Scientist: The target is an ApaG domain from unclassified Verrucomicrobiota.

Target sequence: MPQKPQLLPGFTATLDRLVYDPERGAHLEKPHLFIYFITIHNKSDQALTVKGRKWVVREANGEVMILEGEGVVGSFPHLKPGEKFSYNSCHTTHGAAIAEGSYLGLTDLGEAVIAPIHSFELVPE

Starting minibinder: MRRRERELRRLSRRLGQAAFDEATREAAREFGVKPNILDDAMQNQLVGEFEKSFLLLGDLDAAREELKQKIARLFEAFADELEKLQ

Computed backbone of the complex, before any changes:
Amino acid sequence: MPQKPQLLPGFTATLDRLVYDPERGAHLEKPHLFIYFITIHNKSDQALTVKGRKWVVREANGEVMILEGEGVVGSFPHLKPGEKFSYNSCHTTHGAAIAEGSYLGLTDLGEAVIAPIHSFELVPE
Amino acid sequence: MRRRERELRRLSRRLGQAAFDEATREAAREFGVKPNILDDAMQNQLVGEFEKSFLLLGDLDAAREELKQKIARLFEAFADELEKLQ
Repeated sequence: MPQKPQLLPGFTATLDRLVYDPERGAHLEKPHLFIYFITIHNKSDQALTVKGRKWVVREANGEVMILEGEGVVGSFPHLKPGEKFSYNSCHTTHGAAIAEGSYLGLTDLGEAVIAPIHSFELVPE
Repeated sequence: MRRRERELRRLSRRLGQAAFDEATREAAREFGVKPNILDDAMQNQLVGEFEKSFLLLGDLDAAREELKQKIARLFEAFADELEKLQ
């Protein structure tokens, strides 16, 4: 049976911190470096494993980047009810952008679930 | 002519991937940060910048050092932000 990921109440992700670091990005072709900290929460009654993520970054110049991958920072966290997983990573841009994303999970019962994160702005200050 | 150019581009990509992997390991060790904090998009971007530099300059050591410095700066930024959380 094909699995279509569904929302699972309590399986969510939050942006904990966003840092703009223009100095350390300055030598890159896309010089605006953003470091982000995210927590994936499992406040549901089901155990699940985070299997991947998808991010869409839309720059003000109209450029769109789709970022997909398996796991999260090389990990496949298994989250029992009430557990969470925090991680950080980075992204660089040519200018101002909006990021939105979601995380794909698989419950121990084999159900595909998705946790969206609220969109957020990447603003070079 | 064009065959030689394609072979050079393939070589530059392989060298860039190797340089990225080595620089990431070194930076992770130096700054005490996990080596896998750079995602596929960042990896593709940095390897692409290496390829341009290598093909333009024809100097492997210079391109490797340039990539190493870029990656070290990124890992340093991660390490600094992690220390603020303590």

All structures and binding outcomes here are computed predictions, not measurements.

The first candidate is N36S/D40E. Binder loop residue N36 touches target V73 and hydrogen-bonds to its backbone, while binder D40 grazes target E68. Is this bad news for binding?

Colleague: No, it's predicted to be good news, and this becomes the template for further mutations. Serine keeps both interactions and glutamate finds no steady partner, so the contacts don't explain the gain.

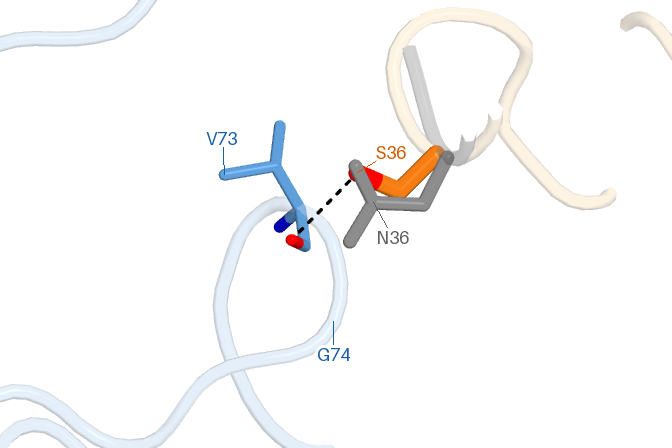
N36S beside target V73 and G74, with the old side chain gray, the new one orange and target residues blue. In every panel, a dashed line is a polar contact in that particular model; the text follows the consensus of the predictions, so the two can differ.

Scientist: Binder E49, in helix 2, rests against target L28 and E29, hydrogen-bonding to the latter's backbone despite their like charges. Binder L82, in helix 3, skims target F37 and N88. What's E49N/L82N likely to do?

Colleague: Greatly diminish predicted binding. Binder N82 hydrogen-bonds to target N88, but binder N49 hardly reaches the target loop. Losing that hold may outweigh relieving the repulsion.

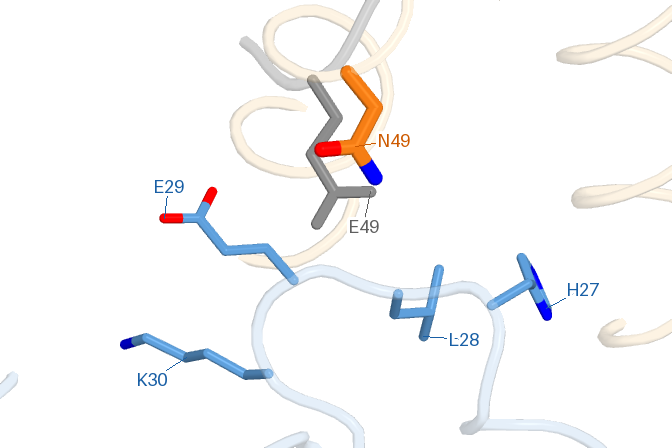
E49N beside target H27, L28, E29 and K30.

Scientist: E49V/R73E changes that same glutamate and a helix 3 arginine lying against target R24 and H27. How well does this candidate bind?

Colleague: Probably far less well, with no reliable binding arrangement predicted. Valine's side chain cannot hydrogen-bond, though either mutation could be responsible.

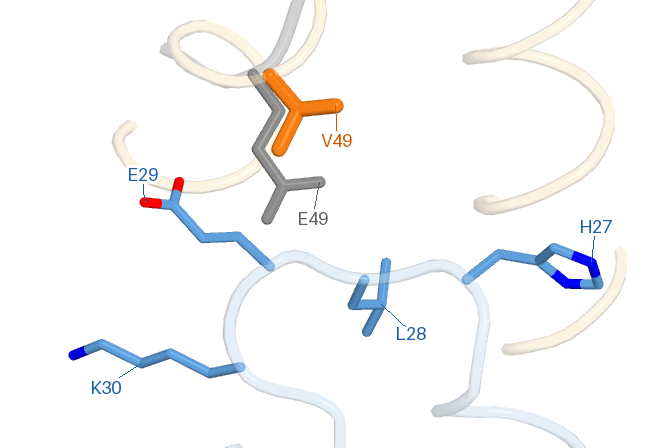
E49V laid onto the template's pose, near target L28 and E29.

Scientist: Binder D80, in helix 3, forms a salt bridge with target R24. Does D80Q improve or worsen binding?

Colleague: It worsens predicted binding. Glutamine still hydrogen-bonds to that arginine, which suggests the negative charge itself matters.

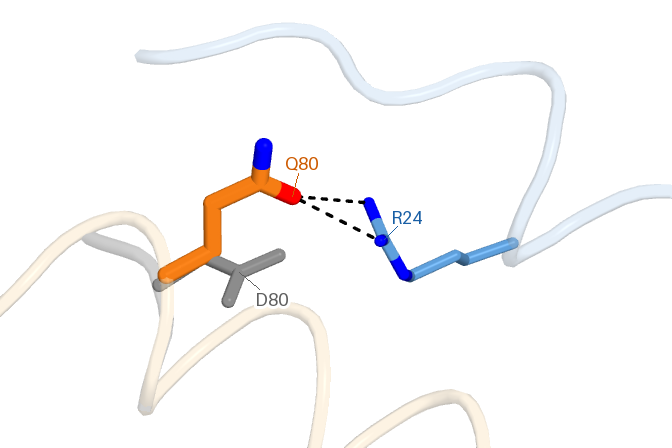
D80Q beside target R24.

Scientist: Binder F78 sits against target I35, N88, S89 and C90, and binder K84 is near the like-charged target R17. Is E49L/F78V/D80Y/K84D bad news?

Colleague: Yes, very bad news in the prediction. Binder D84 pairs with target R17, but the salt bridge at position 80 and hydrogen bond at 49 disappear, and valine reaches only target I35 and C90. Those losses probably outweigh the new pairing.

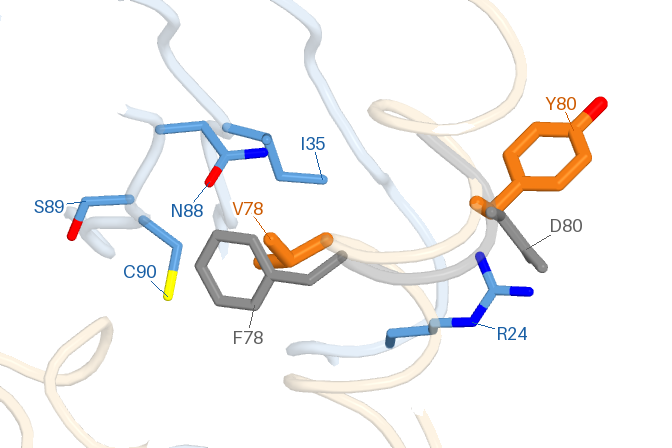
F78V/D80Y near target R24, I35 and C90.

Scientist: Binder Q45, in helix 2, touches target K30 and hydrogen-bonds to target T92. What's Q45I likely to do?

Colleague: Sharply diminish modelled binding. Isoleucine meets target M65 instead, and that nonpolar contact apparently cannot replace the amide's interactions.

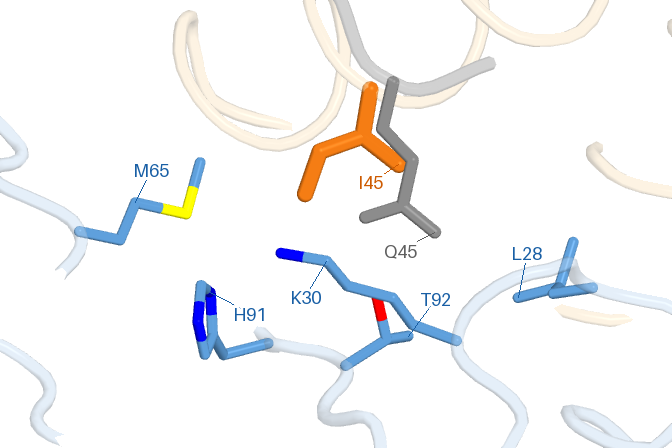
Q45I near target K30, M65 and T92.

Scientist: Binder I37 makes a backbone hydrogen bond to target S89, binder L46 brushes target L28, and binder E76 salt-bridges target R24. After I37E/L46E/E76L/K84H, how good is binding?

Colleague: Probably much poorer, as no dependable complex is predicted. Putting charges at two hydrophobic positions and removing a salt bridge could each contribute.

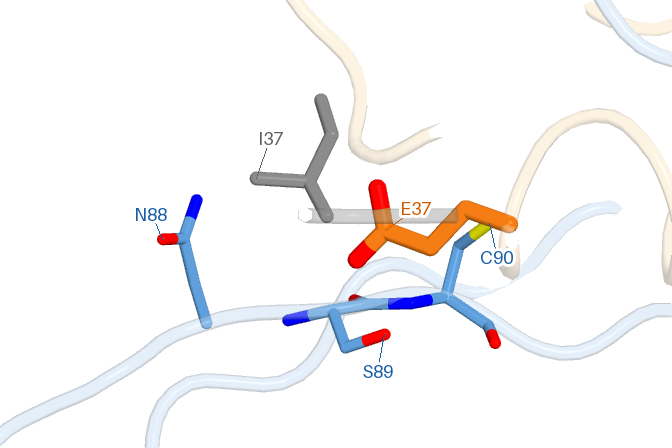
I37E laid onto the template's pose, near target N88, S89 and C90.

Scientist: Binder K70 leans on target L28, and binder R73 on target R24 and H27. Can you tell me whether K70V/R73L improves or worsens binding?

Colleague: It's predicted to worsen it greatly, leaving the binder's placement uncertain. Long, flexible side chains may be needed to reach this target loop.

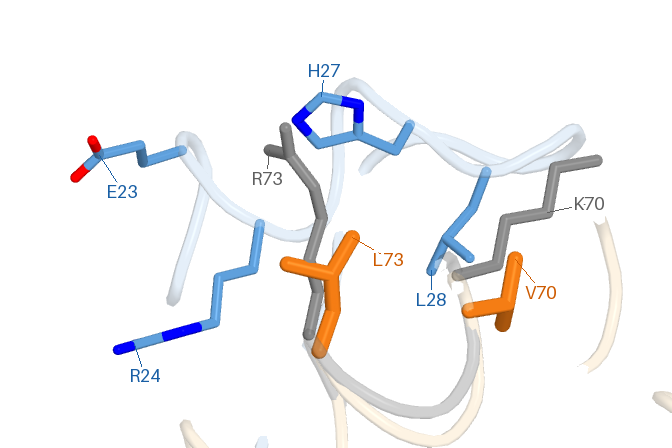
K70V/R73L near target R24, H27 and L28.

Scientist: K52Y/F78W replaces a helix 2 lysine paired with target E29, and the phenylalanine lying on the target's strands. Is that bad news?

Colleague: Yes, predicted binding falls steeply, and no convincing arrangement emerges. Tyrosine cannot keep the salt bridge, and tryptophan may be too bulky, but the effects can't be separated.

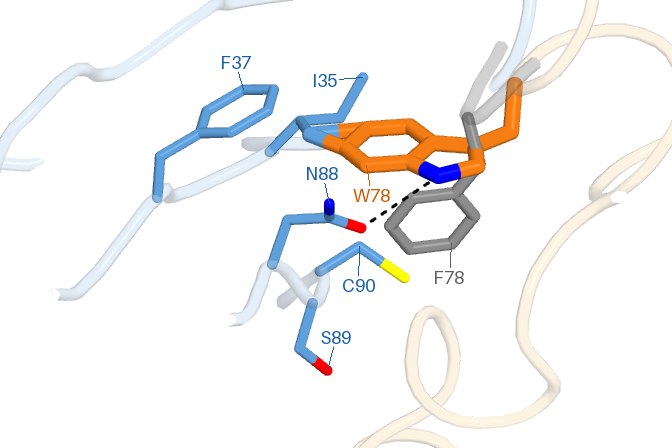
F78W near target I35, F37 and C90.

Scientist: Binder E76, in helix 3, both lies against target R24 and pairs with its charge. What's E76D likely to do?

Colleague: Likely nothing to predicted binding, so the template stays. The shorter aspartate keeps the salt bridge, which seems to suffice.

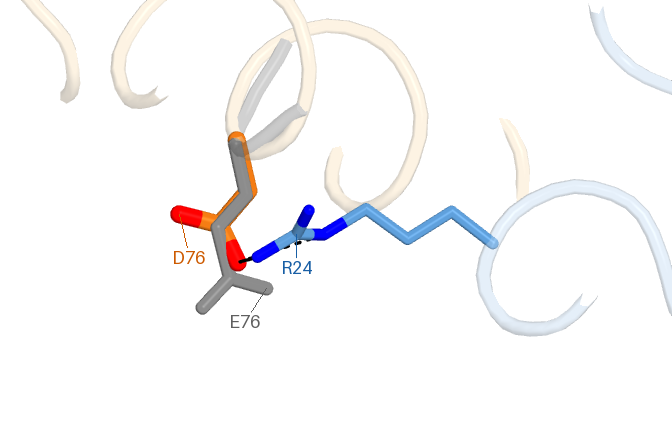
E76D beside target R24.

Scientist: Binder loop residue I37 bonds to target S89 through its backbone. After I37V, how well does the binder bind?

Colleague: Better than before, by prediction, and the template takes this mutation. The hydrogen bond persists, so the contacts don't reveal why the smaller side chain helps.

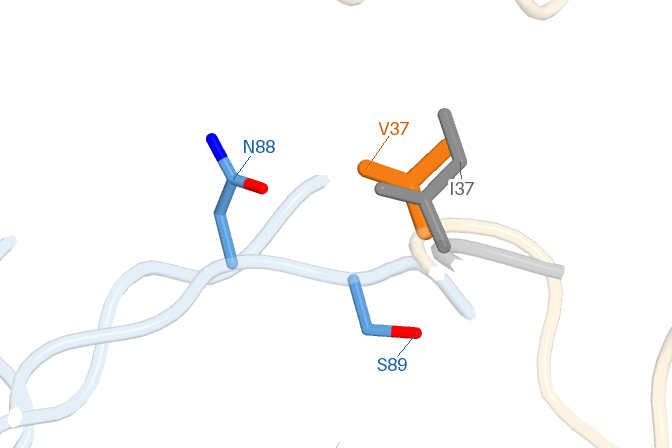
I37V beside target N88 and S89.

Scientist: Binder L74, in helix 3, nestles against target L33. Does L74F improve or worsen binding?

Colleague: It severely worsens computed binding, with no trustworthy fit to the target. Both residues are hydrophobic, so the ring's size or shape is the likely problem.

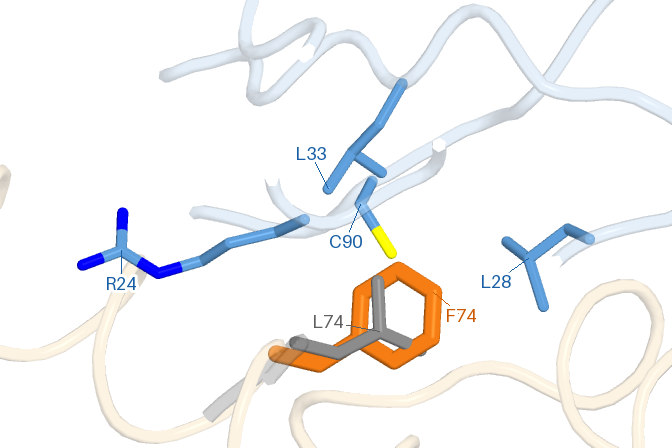
L74F near target L28, L33 and C90.

Scientist: E49D/F78Y alters the binder's contacts with target E29 and the patch around target I35. Is it bad news?

Colleague: Yes, a large loss is predicted, and the binder has no clear placement. Aspartate may fall short of the target backbone, or tyrosine's hydroxyl may be hard to accommodate.

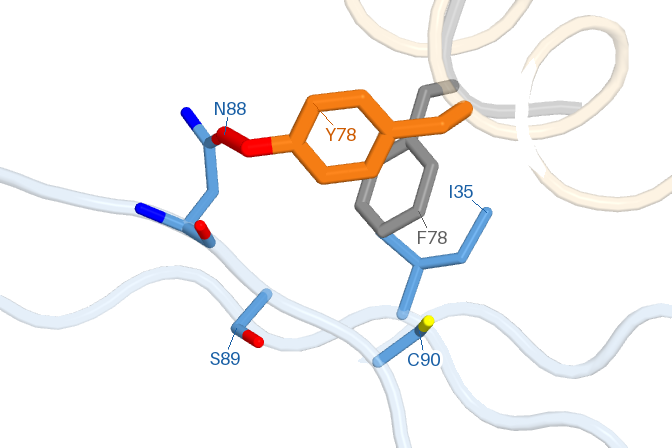
F78Y near target I35, N88, S89 and C90.

Scientist: Binder E81, in helix 3, salt-bridges target R17 and touches target V19 and F37. What's Q45N/E49V/F78I/E81I likely to do?

Colleague: Greatly diminish predicted binding. Binder I78 touches target I35 and C90, and binder I81 gains neighbors, including target D21 and R24. However, binder positions 45 and 49 lose their hydrogen bonds, and 76 and 81 their salt bridges, which plausibly costs more.

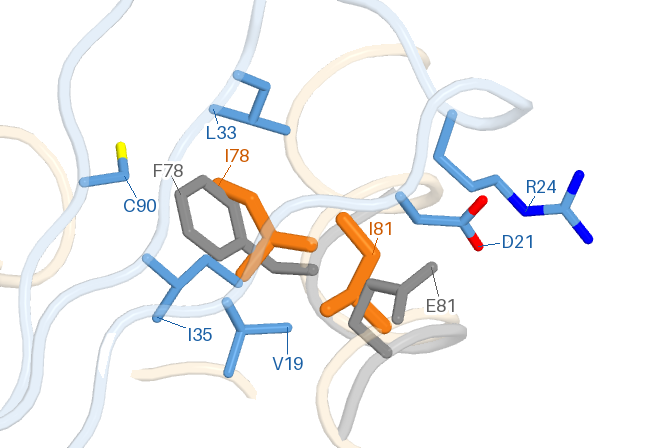
F78I/E81I near target V19, D21, I35 and C90, with the old binder laid onto the new pose.

Scientist: Binder S12 and Q43 have no steady target contact, while binder F78 covers the patch around target I35 and binder L82 now touches target F37. After S12A/Q43E/F78I/L82I, how good is binding?

Colleague: It's expected to be better, and this becomes the template. Binder I78 keeps target I35 and C90, while binder I82 meets target F37 and N88. Elsewhere, binder E40 gains a salt bridge to target R53, and binder M42 and E81 reach target H91 and I35, respectively. The interface may settle more snugly, but no single mutation can take the credit.

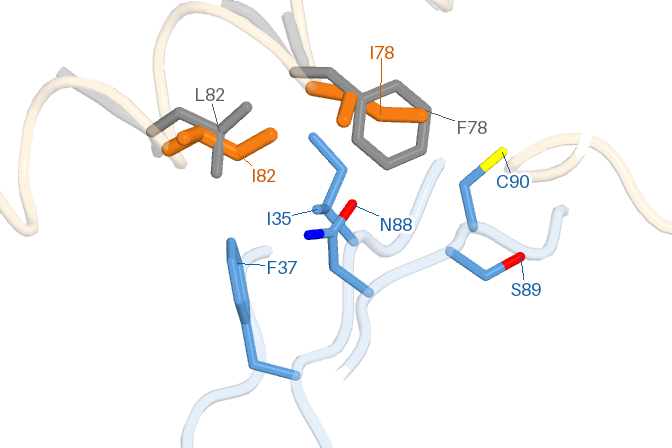
F78I/L82I near target I35, F37, N88 and C90.

Scientist: Binder E76 and A77 adjoin target R24, binder E81 pairs with target R17, and binder I82 touches target F37 and N88. Does E76D/A77K/E81D/I82D improve or worsen binding?

Colleague: It's predicted to worsen it greatly. Binder K77 gains a salt bridge to target D21, but those to target R17 and R53 vanish, and binder D82 only grazes target N88. Since E76D alone looks neutral, the other mutations are likelier causes.

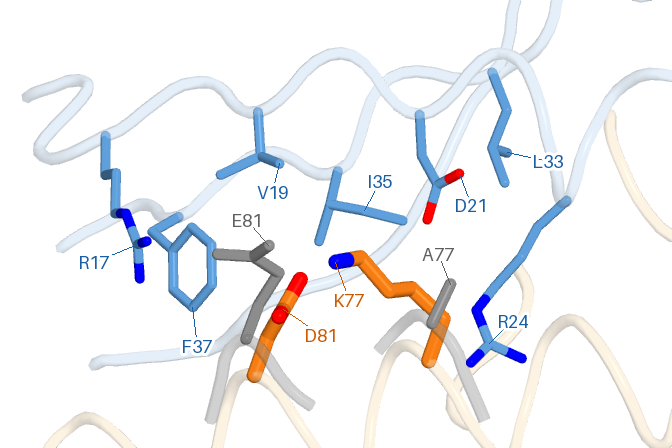
A77K/E81D near target R17, D21, R24 and F37.

Scientist: Binder A41, in helix 2, tucks against target M65 and L67. Is A41N/E76A/I78S/E81F bad news?

Colleague: Yes, very bad news for predicted binding, with no credible complex. Removing two arginine partners while making two nonpolar contacts polar probably undermines several regions at once.

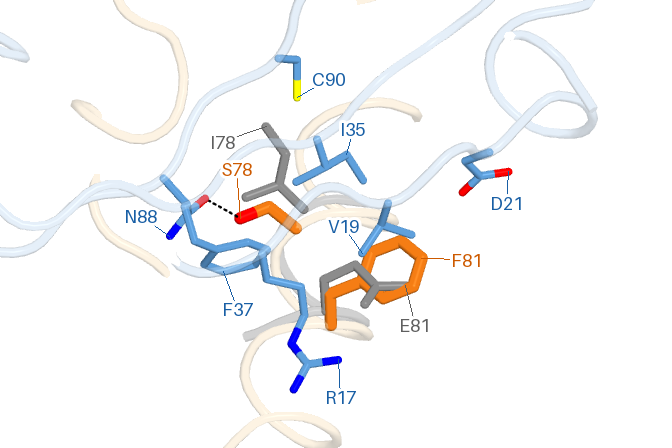
I78S/E81F near target R17, I35, F37 and C90.

Scientist: Binder E40, K52 and D80 pair with target R53, E29 and R24, respectively, and binder I78 touches target I35 and C90. What's E40Q/K52E/I78L/D80S likely to do?

Colleague: Sharply diminish modelled binding. Leucine keeps those neighbors and adds target S89, so the loss of the salt bridges is the likelier explanation.

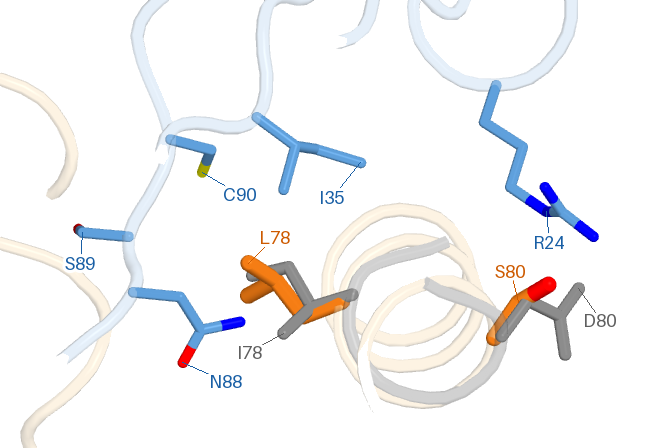
I78L/D80S near target R24, I35, S89 and C90.

Scientist: Which design comes out best overall?

Colleague: The one carrying S12A/N36S/I37V/D40E/Q43E/F78I/L82I, which is predicted to bind far better than the start, with a confidently modelled interface.

Its sequence is: MRRRERELRRLARRLGQAAFDEATREAAREFGVKPSVLDEAMENQLVGEFEKSFLLLGDLDAAREELKQKIARLFEAIADEIEKLQ

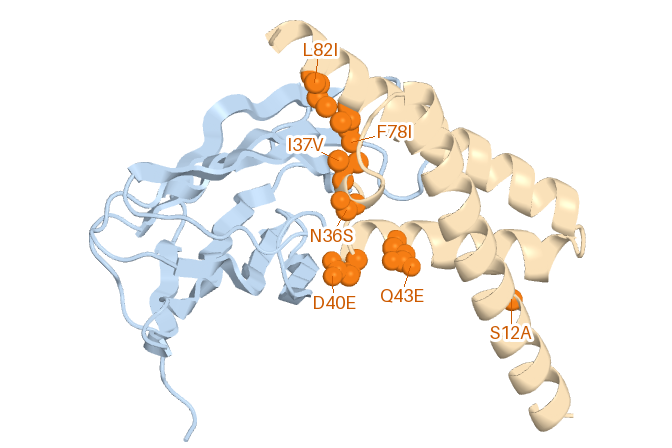
The final complex, with the target pale blue, the binder pale orange and side chains that differ from the start as orange spheres.

Scientist: What does this target want from a binder?

Colleague: The predictions favor nonpolar side chains on the target's strands: binder A41 on target M65 and L67, binder M42 on target C90 through T92, binder L74 on target L33, and binder I78 and I82 around target I35 and F37. Context matters, since F78I appears in both a winning and a losing candidate.

Around these, they favor complementary charges: binder E76 (or aspartate) and D80 for target R24, binder E81 for target R17, binder E40 for target R53, and binder K52 for target E29. They also favor keeping the hydrogen bonds from binder S36, Q45, E49 and the V37 backbone, and the long binder K70 and R73 against the target loop.

Single mutations argue most directly against phenylalanine at binder position 74, isoleucine at 45 and losing the charge at 80. Combined mutations suggest, less certainly, avoiding replacements for binder E49 or E81, larger rings at 78, and polar residues at 78 or 82.